# Side-chain replacements in a nanobody against an XRE-family regulator

The starting design is a nanobody (VHH) that meets its target through CDR2, CDR3 and an adjacent stretch of framework. The target is a DNA-binding transcriptional regulator from Oceanospirillaceae with an XRE-family helix-turn-helix domain. All structures and changes in binding described here come from a computational model that evaluates predicted interfaces, and none is measured.

Target sequence: MGMSISVSEKIRAIRDSEGMGRKAFADKLGISQRTLESIENKGTDPSSSILKAICKGYPAYTFWLTLDTVNPEIGQISPELKETASEYGKTGTDTE

Starting nanobody: EVQLVESGGGLVQAGGSLRLSCVASGITIEDATIAWYRQPPGNERDWVATILDDAAFYADSVKGRFTVSRDNAKNTLYLQMNSLEPEDTATYYCWDVNNIIWGQGTLVTVSS

Here is the predicted structure of the unmutated complex.
């Protein structure tokens, strides 16, 4: 059994997977950049309203963020699963 | 209003190929998470494949034979089906996961 990732670490992983800086991510979700910094840097637990905002803005990570599970059949993924299932990255030899 | 319309189904012999289309309106296919499902006669819908951003996921039973792709200019998702088997006989549906919208389906019949 591997180490569990905190909710704070998961939020950072989602933001990184989407290629966004903190300000852009916070602005898109309508949350305070200061609050996001506290979550990511200090490990502050996000409020339910923050979690809801993230799940509404990035629905594909909802199960992973909140339930530690994935289900590609219904479009529920993790940043790691998305990266490994990229058609271009997976084949490598197709020059993409 | 979001709509998905499947087409391209038909009768094909085992070993053959078909390409199904899923044309979207009311959403941008490039931004959507879309899945293909199929419903064999008298059975429940089974998952076939999902496309999300650059990632594609396939059911074990179709991996290596079926490929999903997009044409963003035509707002269309494709399912390329190769090496078809009689067990692939089903009505095929595309499904917009986030809006919970199904297409009307297109029938594929694979004869032996």
């Amino acid at each position: 059994m591997g180490m569990s990732i905190s909710v704070s670490e998961k939020i950072r992983a989602i933001r990184d997977s989407e290629g966004m800086g903190r300000k852009a991510f916070a602005d898109k979700l309508g949350i305070s950049q200061r609050t996001l910094e506290s979550i990511e840097n200090k490990g502050t637990d996000p409020s339910s309203s923050i979690l809801k905002a993230i799940c509404k803005g990035y629905p594909a990570y909802t199960f992973w963020l909140t339930l530690d599970t994935v289900n590609p059949e219904i479009g529920q993924i993790s940043p790691e699963l998305k990266e490994t299932a990229s058609e271009y990255g997976k084949t490598g030899t197709d020059t993409e | 209003e979001v709509q998905l319309v499947e087409s391209g189904g038909g009768l094909v012999q085992a070993g053959g190929s078909l390409r199904l289309s899923c044309v979207a309106s009311g959403i941008t296919i490039e931004d959507a998470t879309i899945a293909w499902y199929r419903q064999p006669p008298g059975n429940e819908r089974d998952w076939v494949a999902t496309i999300l951003d650059d990632a594609a996921f396939y059911a074990d039973s179709v991996k290596g034979r079926f490929t999903v792709s997009r044409d963003n200019a035509k707002n269309t998702l494709y399912l390329q089906m190769n090496s078809l088997e009689p067990e692939d006989t089903a009505t095929y549906y595309c499904w917009d996961v986030n809006n919970i919208i199904w297409g009307q389906g297109t029938l594929v019949t694979v004869s032996s």

Residues are numbered sequentially along each chain, without an antibody numbering scheme. In the nanobody, Tyr37 and Thr50 hydrogen-bond to the target's loop backbone at Glu73 and Pro72, respectively, and Trp47 rests against Glu73. Trp95 and Val97 of CDR3 meet target Ile74. From CDR2, Leu52, Ala55 and Phe57 cover a patch running from the target's loops to its helical Leu81, Lys82 and Ala85, while Asp53 forms a salt bridge with target Lys82 close to target Glu18.

Each mutant is made from, and compared with, the best design so far, called the template.

## 1. A35H

A35H brings a large predicted loss. Ala35 of CDR1 only grazes target Glu73, and with histidine there the nanobody has no reliably modelled placement. An imidazole ring probably needs more room than this position offers.

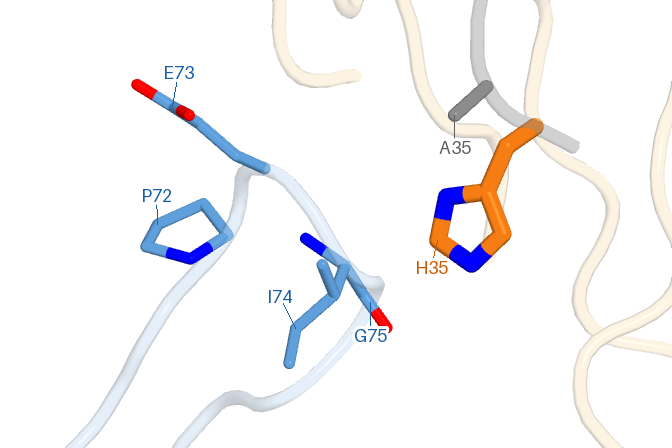
The A35H site beside target Pro72, Glu73, Ile74 and Gly75, with the old side chain in gray, the new one in orange and target residues in blue. Only one of the repeated predictions is pictured each time, with dashes for its possible hydrogen bonds; the text follows the consensus of the predictions, so the two can differ.

## 2. V97A

V97A is a poorer predicted binder. Val97 in CDR3 lies against target Ile74, which alanine scarcely reaches. Removing valine's methyl groups likely gives up useful hydrophobic contact.

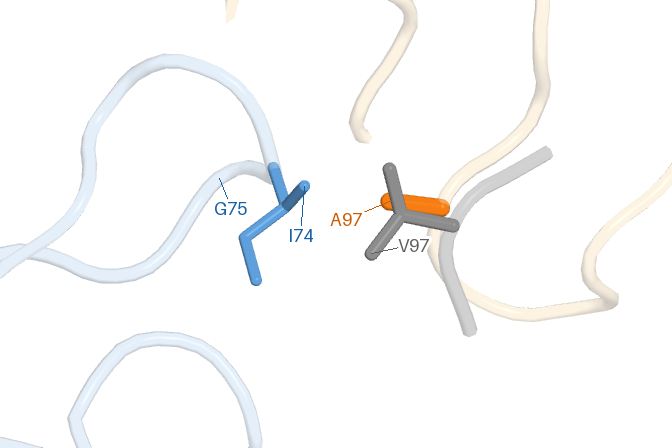
V97A with target Ile74 and Gly75.

## 3. T33Y

T33Y ranks far below the template. Thr33 of CDR1 just brushes target Gly75, and the tyrosine mutant yields no trustworthy complex. A large aromatic ring may be hard to accommodate so near the target's backbone.

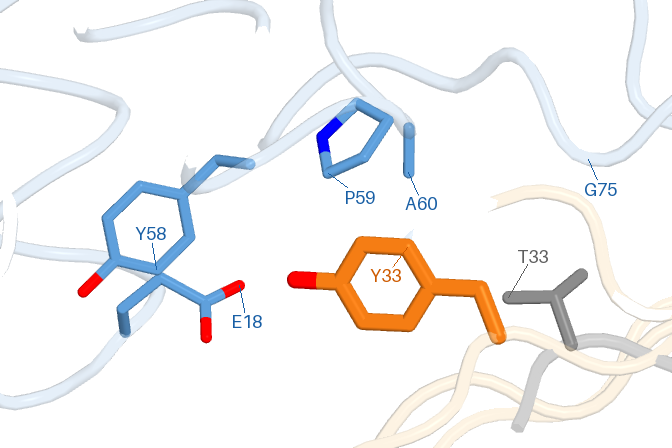
T33Y with target Glu18, Tyr58, Pro59, Ala60 and Gly75.

## 4. L52I

L52I is predicted to be harmless, though it gains nothing and is not kept. Leu52 in CDR2 touches target Ala60 and Lys82, whereas isoleucine leans on target Ile77. The isomers seem to trade one nonpolar contact surface for another of similar value.

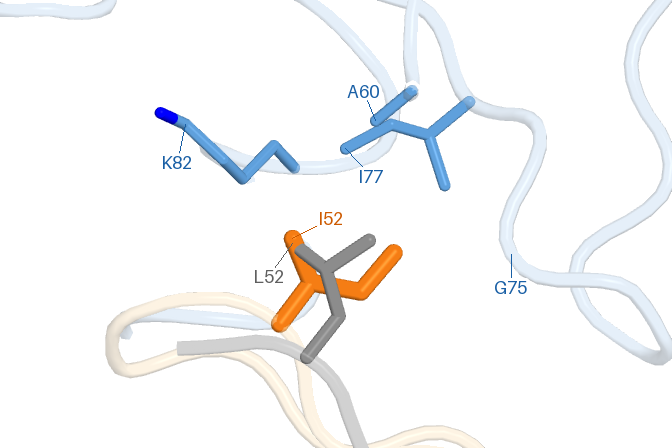
L52I among target Ala60, Gly75, Ile77 and Lys82.

## 5. T33R/V97M

The double mutant T33R/V97M ranks lower. Arg33 reaches target Pro59, and Met97 extends the valine's contact with target Ile74 to Gly75, but the nanobody also moves on the target. The longer side chains may win their contacts at the expense of the overall fit, although neither can be blamed individually.

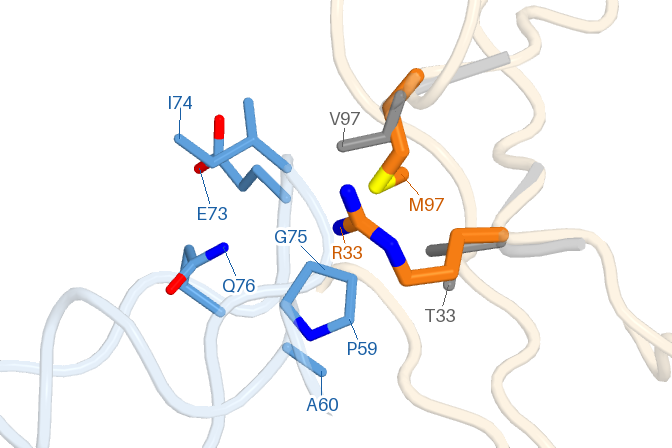
T33R/V97M with target Pro59, Ala60, Ile74 and Gly75.

## 6. I100L

I100L is a better predicted binder and becomes the template. Neither isoleucine nor leucine at this CDR3 position makes lasting contact with the target, so the contacts do not explain the gain. An effect on the loop's own conformation is possible.

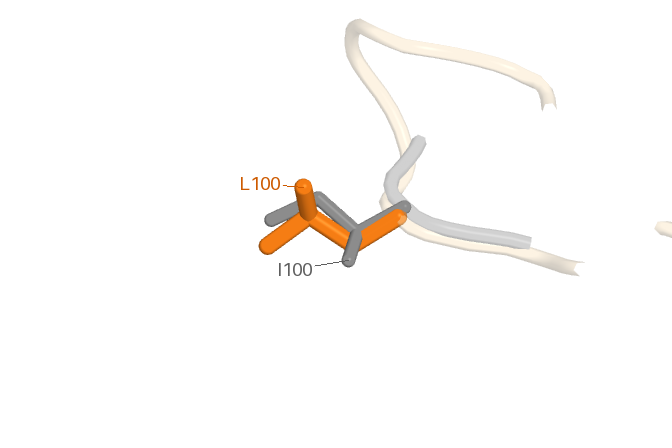
The I100L site, with no target residue near enough to be drawn.

## 7. A35M

A35M is predicted to be very harmful. As with histidine, replacing the alanine next to target Glu73 leaves the binding mode uncertain. Since a flexible, nonpolar chain fares as badly as a polar ring, size is the likeliest common cause.

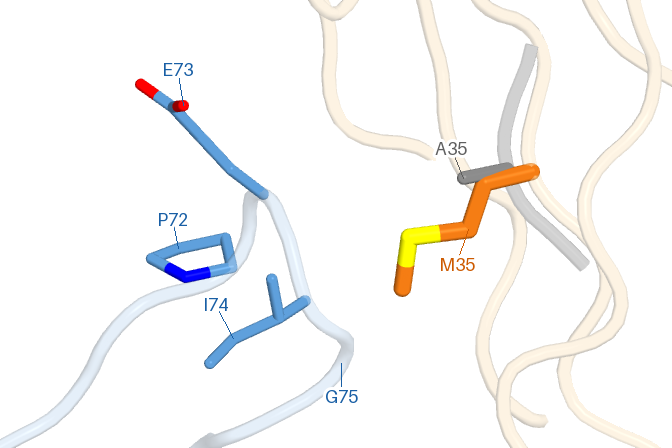
A35M laid onto the earlier design's pose, with target Pro72, Glu73, Ile74 and Gly75.

## 8. I51V/F57L

I51V/F57L is a much poorer predicted binder. In CDR2, Phe57 spans target Pro72, Ile77, Leu81 and Ala85, and leucine keeps all but Ile77. The nanobody's Leu52 meanwhile exchanges target Lys82 for Ile77. Position 51 has no persistent target contact with either side chain, which points to the lost ring as the cause without excluding an internal effect of valine.

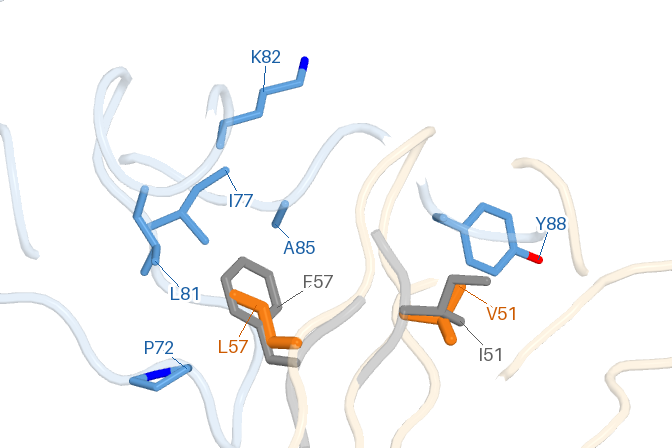
I51V/F57L with target Pro72, Ile77, Leu81 and Ala85.

## 9. D54K/V97N

A large predicted loss follows D54K/V97N. Asp54 in CDR2 shares a backbone hydrogen bond with target Glu87, while lysine only skims that segment. Asn97 stays against target Ile74 and bonds to its backbone.

Elsewhere, the nanobody's Tyr37 loses its bond to target Glu73, Trp47 leaves target Pro72, and Thr50 switches from the Pro72 backbone to that of Glu73. The new polar contact apparently cannot offset these disturbances, which may stem from either replacement.

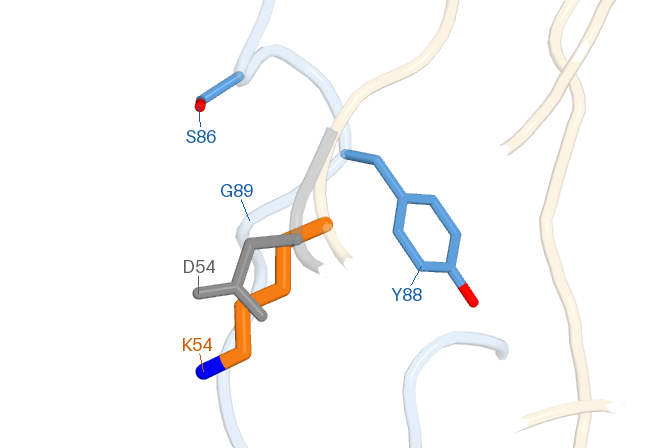
The D54K site of D54K/V97N, with target Ser86, Tyr88 and Gly89.

## 10. W95F

W95F is predicted to be harmful. Trp95 in CDR3 presses against target Ile74, but the smaller phenylalanine keeps no stable hold on the target. The nanobody's Tyr37, Trp47 and Thr50 rearrange as in the preceding mutant, and Leu52 picks up target Ala60 and Ile77. The indole probably both covers Ile74 and helps keep the target loop in register.

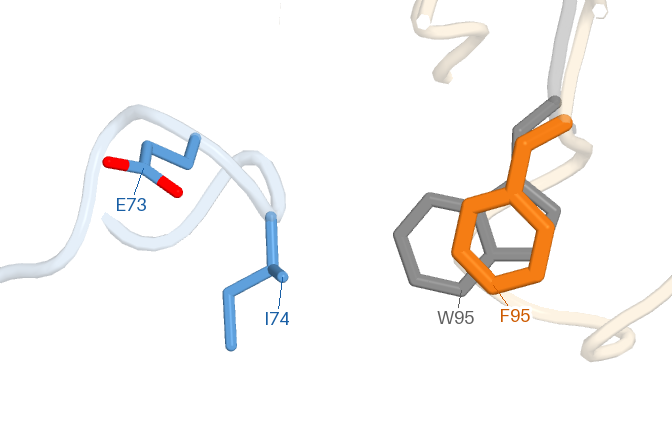
W95F with target Glu73 and Ile74.

## 11. D53Q/A56I

D53Q/A56I ranks higher, and both CDR2 replacements enter the template. Asp53 pairs with target Lys82 at the price of placing a negative charge near target Glu18. Neutral glutamine, whose amide can both donate and accept hydrogen bonds, bonds to each of them.

At position 56, the backbone hydrogen bond moves from target Ala85 to Ser86, and isoleucine adds side-chain contact with Ser86 and Tyr88. The nanobody's Leu52 now meets target Ala60, Gly75 and Ile77 in place of Lys82, while Ala55 leaves target Ala85. Relief of repulsion and added packing are both plausible contributors, and this mutant cannot separate them.

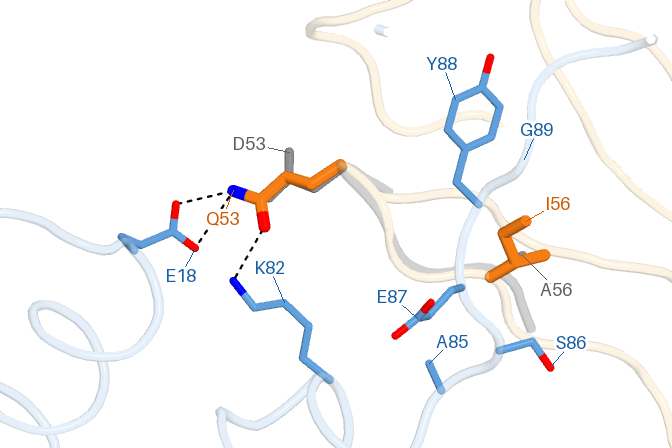
D53Q/A56I with target Glu18, Lys82, Ala85, Ser86 and Tyr88.

## 12. F57N/Y58F

F57N/Y58F ranks much lower, and no dependable docking arrangement emerges. Asparagine puts a small polar group where Phe57 covers a hydrophobic patch, whereas the nanobody's Tyr58, which loses its hydroxyl, has only marginal contact with target Ser86. Position 57 is the likelier cause, though the two are changed together.

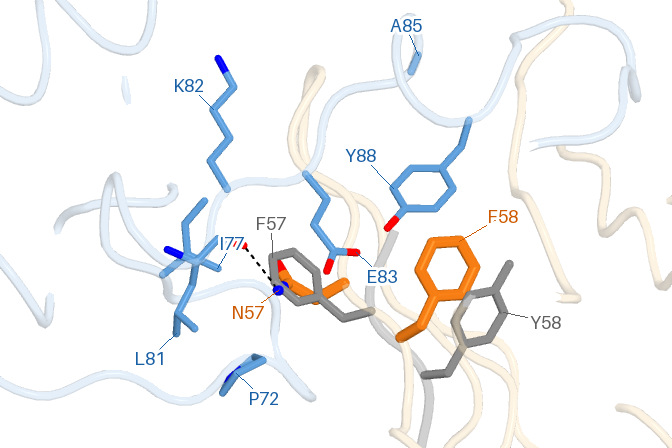
F57N/Y58F with target Pro72, Ile77, Leu81 and Ala85.

## 13. A35H/Q53H

For A35H/Q53H the predicted loss is large. The template's Gln53 bonds to target Glu18 and Lys82, but the mutant cannot be placed with confidence. A35H alone has the same effect on the starting design, so little can be learned about histidine at position 53.

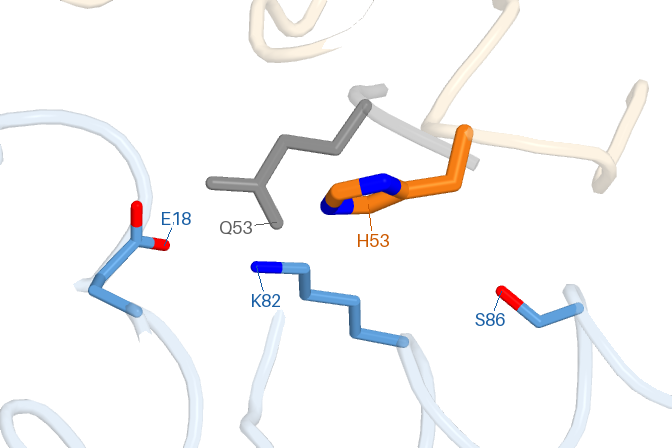
The Q53H site of A35H/Q53H, with target Glu18, Lys82 and Ser86.

## 14. Q53E

Q53E is a poorer predicted binder. Glutamate restores a salt bridge with target Lys82 but again brings like charge close to target Glu18. The nanobody repositions, with Ile51 and Asp54 losing target Tyr88 and Trp47 losing target Pro72. Because glutamate and glutamine are nearly identical in shape, the comparison suggests that a neutral amide suits this mixed-charge site better than an acid.

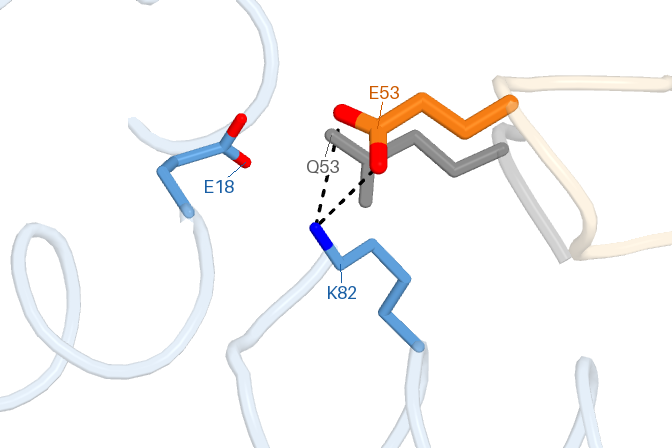
Q53E with target Glu18 and Lys82.

## 15. Q53E/F57Y

Q53E/F57Y is predicted to be highly harmful. Glu53 remains near target Glu18, this time without a salt bridge to Lys82. Tyr57 retains the phenylalanine's contacts and also touches target Lys82. The loss is of a larger order than for Q53E alone, suggesting that the hydroxyl adds a cost, perhaps by intruding on a nonpolar patch or by disturbing the lysine.

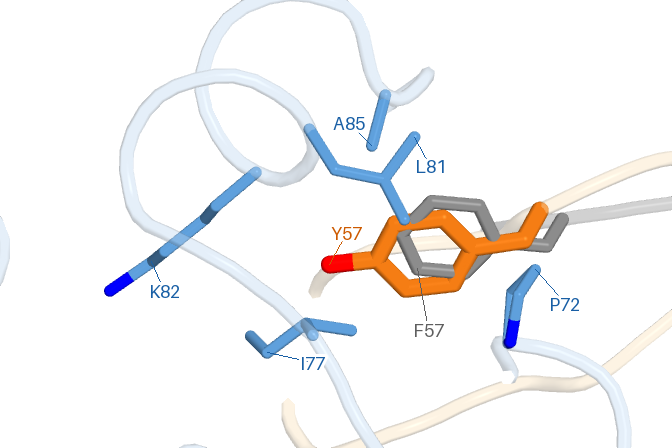
The F57Y site of Q53E/F57Y, with target Pro72, Ile77, Leu81, Lys82 and Ala85.

## 16. E30S

E30S leaves predicted binding essentially unchanged and is not adopted. Neither glutamate nor serine at this CDR1 position engages the target consistently, so the charge appears to matter little.

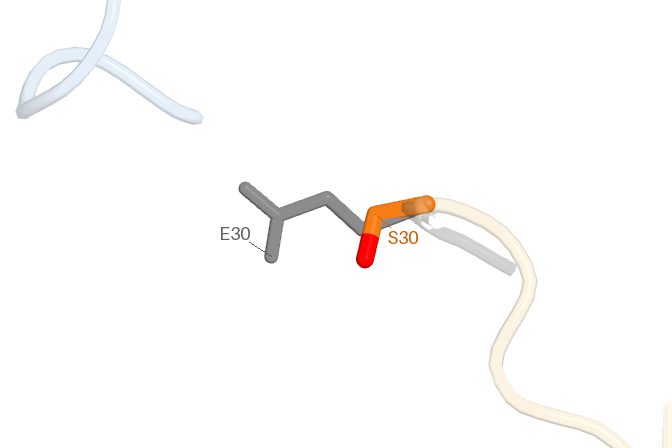
The E30S site, with no target residue within drawing range.

## 17. I29V

I29V ranks about level with the template, which stays as it is. This CDR1 residue also lacks sustained target contact, before and after it is shortened by one carbon.

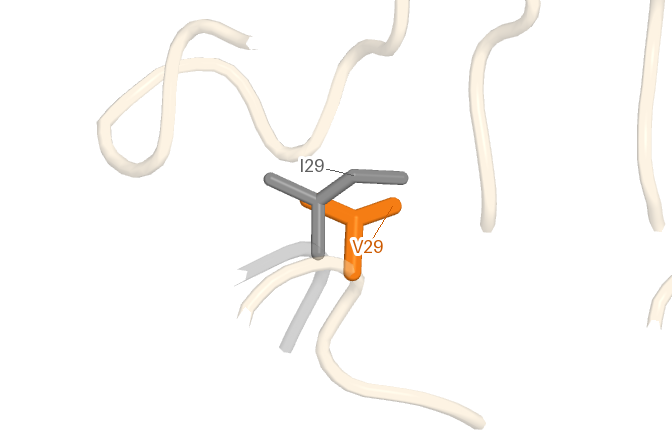
The I29V site, with no target residue close enough to show.

## 18. F57V

F57V produces a large predicted loss. Valine retains target Pro72 but gives up Ile77, Leu81 and Ala85, and the nanobody's Leu52 loses target Gly75. This single replacement isolates position 57 and supports the inference that a broad nonpolar ring is needed to bridge the target's loop and helix.

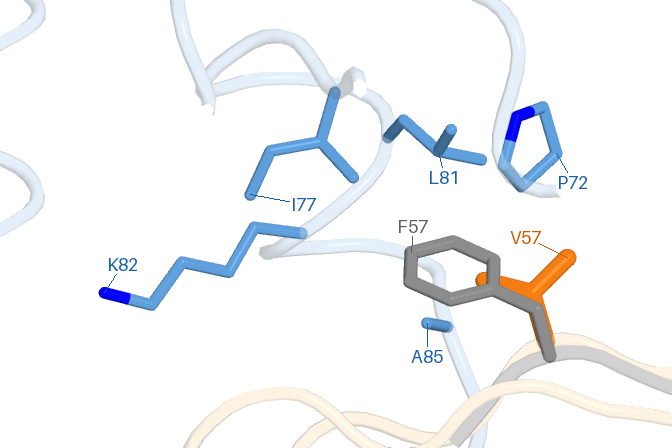
F57V with target Pro72, Ile77, Leu81, Lys82 and Ala85.

## 19. L52Y/I56H

L52Y/I56H is a predicted gain and becomes the template. Tyr52 keeps the leucine's contacts with target Ala60 and Ile77, trades Gly75 for Lys82, and hydrogen-bonds to target Glu18. His56 gives up the isoleucine's packing, and its backbone bond returns from target Ser86 to Ala85.

As the nanobody resettles, Ile51, Asp54 and Arg70 release target Tyr88, while Thr33, Gln53 and Ala55 come against target Gly75, Lys82 and Ala85, respectively. Tyrosine's combination of a nonpolar ring and a hydroxyl is an attractive explanation, but its effect is not separated from that of histidine.

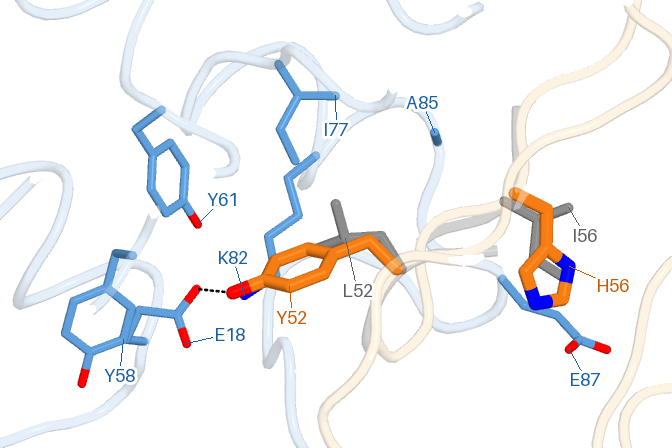
L52Y/I56H with target Glu18, Ile77, Lys82 and Ala85.

## The resulting design

The best design overall carries L52Y/D53Q/A56H/I100L relative to the start. It is a far better predicted binder, and its interface is modelled with confidence.

Final nanobody: EVQLVESGGGLVQAGGSLRLSCVASGITIEDATIAWYRQPPGNERDWVATIYQDAHFYADSVKGRFTVSRDNAKNTLYLQMNSLEPEDTATYYCWDVNNLIWGQGTLVTVSS

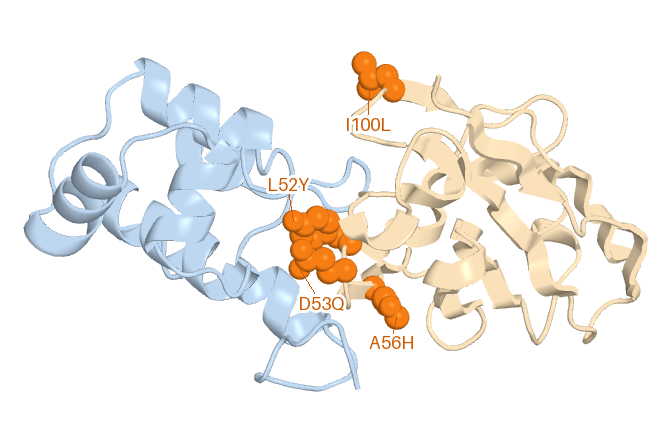
The whole final complex, with the target in pale blue, the nanobody in pale orange and the side chains that differ from the start as orange spheres.

## What this target wants from a binder

The predictions favor nonpolar coverage of two target surfaces. The patch formed by Pro72, Ile77, Leu81 and Ala85 is best served by phenylalanine at nanobody position 57, since every mutant that changes it ranks much lower. Target Ile74 is best covered by Trp95 and Val97, where smaller side chains are predicted to cost binding. The nanobody's Tyr37, Trp47 and Thr50 hold the adjoining loop and, although never replaced, keep that role in the final design.

Beside target Glu18 and Lys82, the predictions favor neutral hydrogen-bonding groups: glutamine at nanobody position 53 and, on the evidence of a double mutant, tyrosine at 52. Position 56 keeps a backbone bond to the target with each side chain tried, and Leu100 is preferred for reasons the contacts do not reveal.

The changes to avoid are an acid at position 53, even one that forms a salt bridge, and added bulk at CDR1 positions 33 and 35, where the small threonine and alanine give the best predicted fit.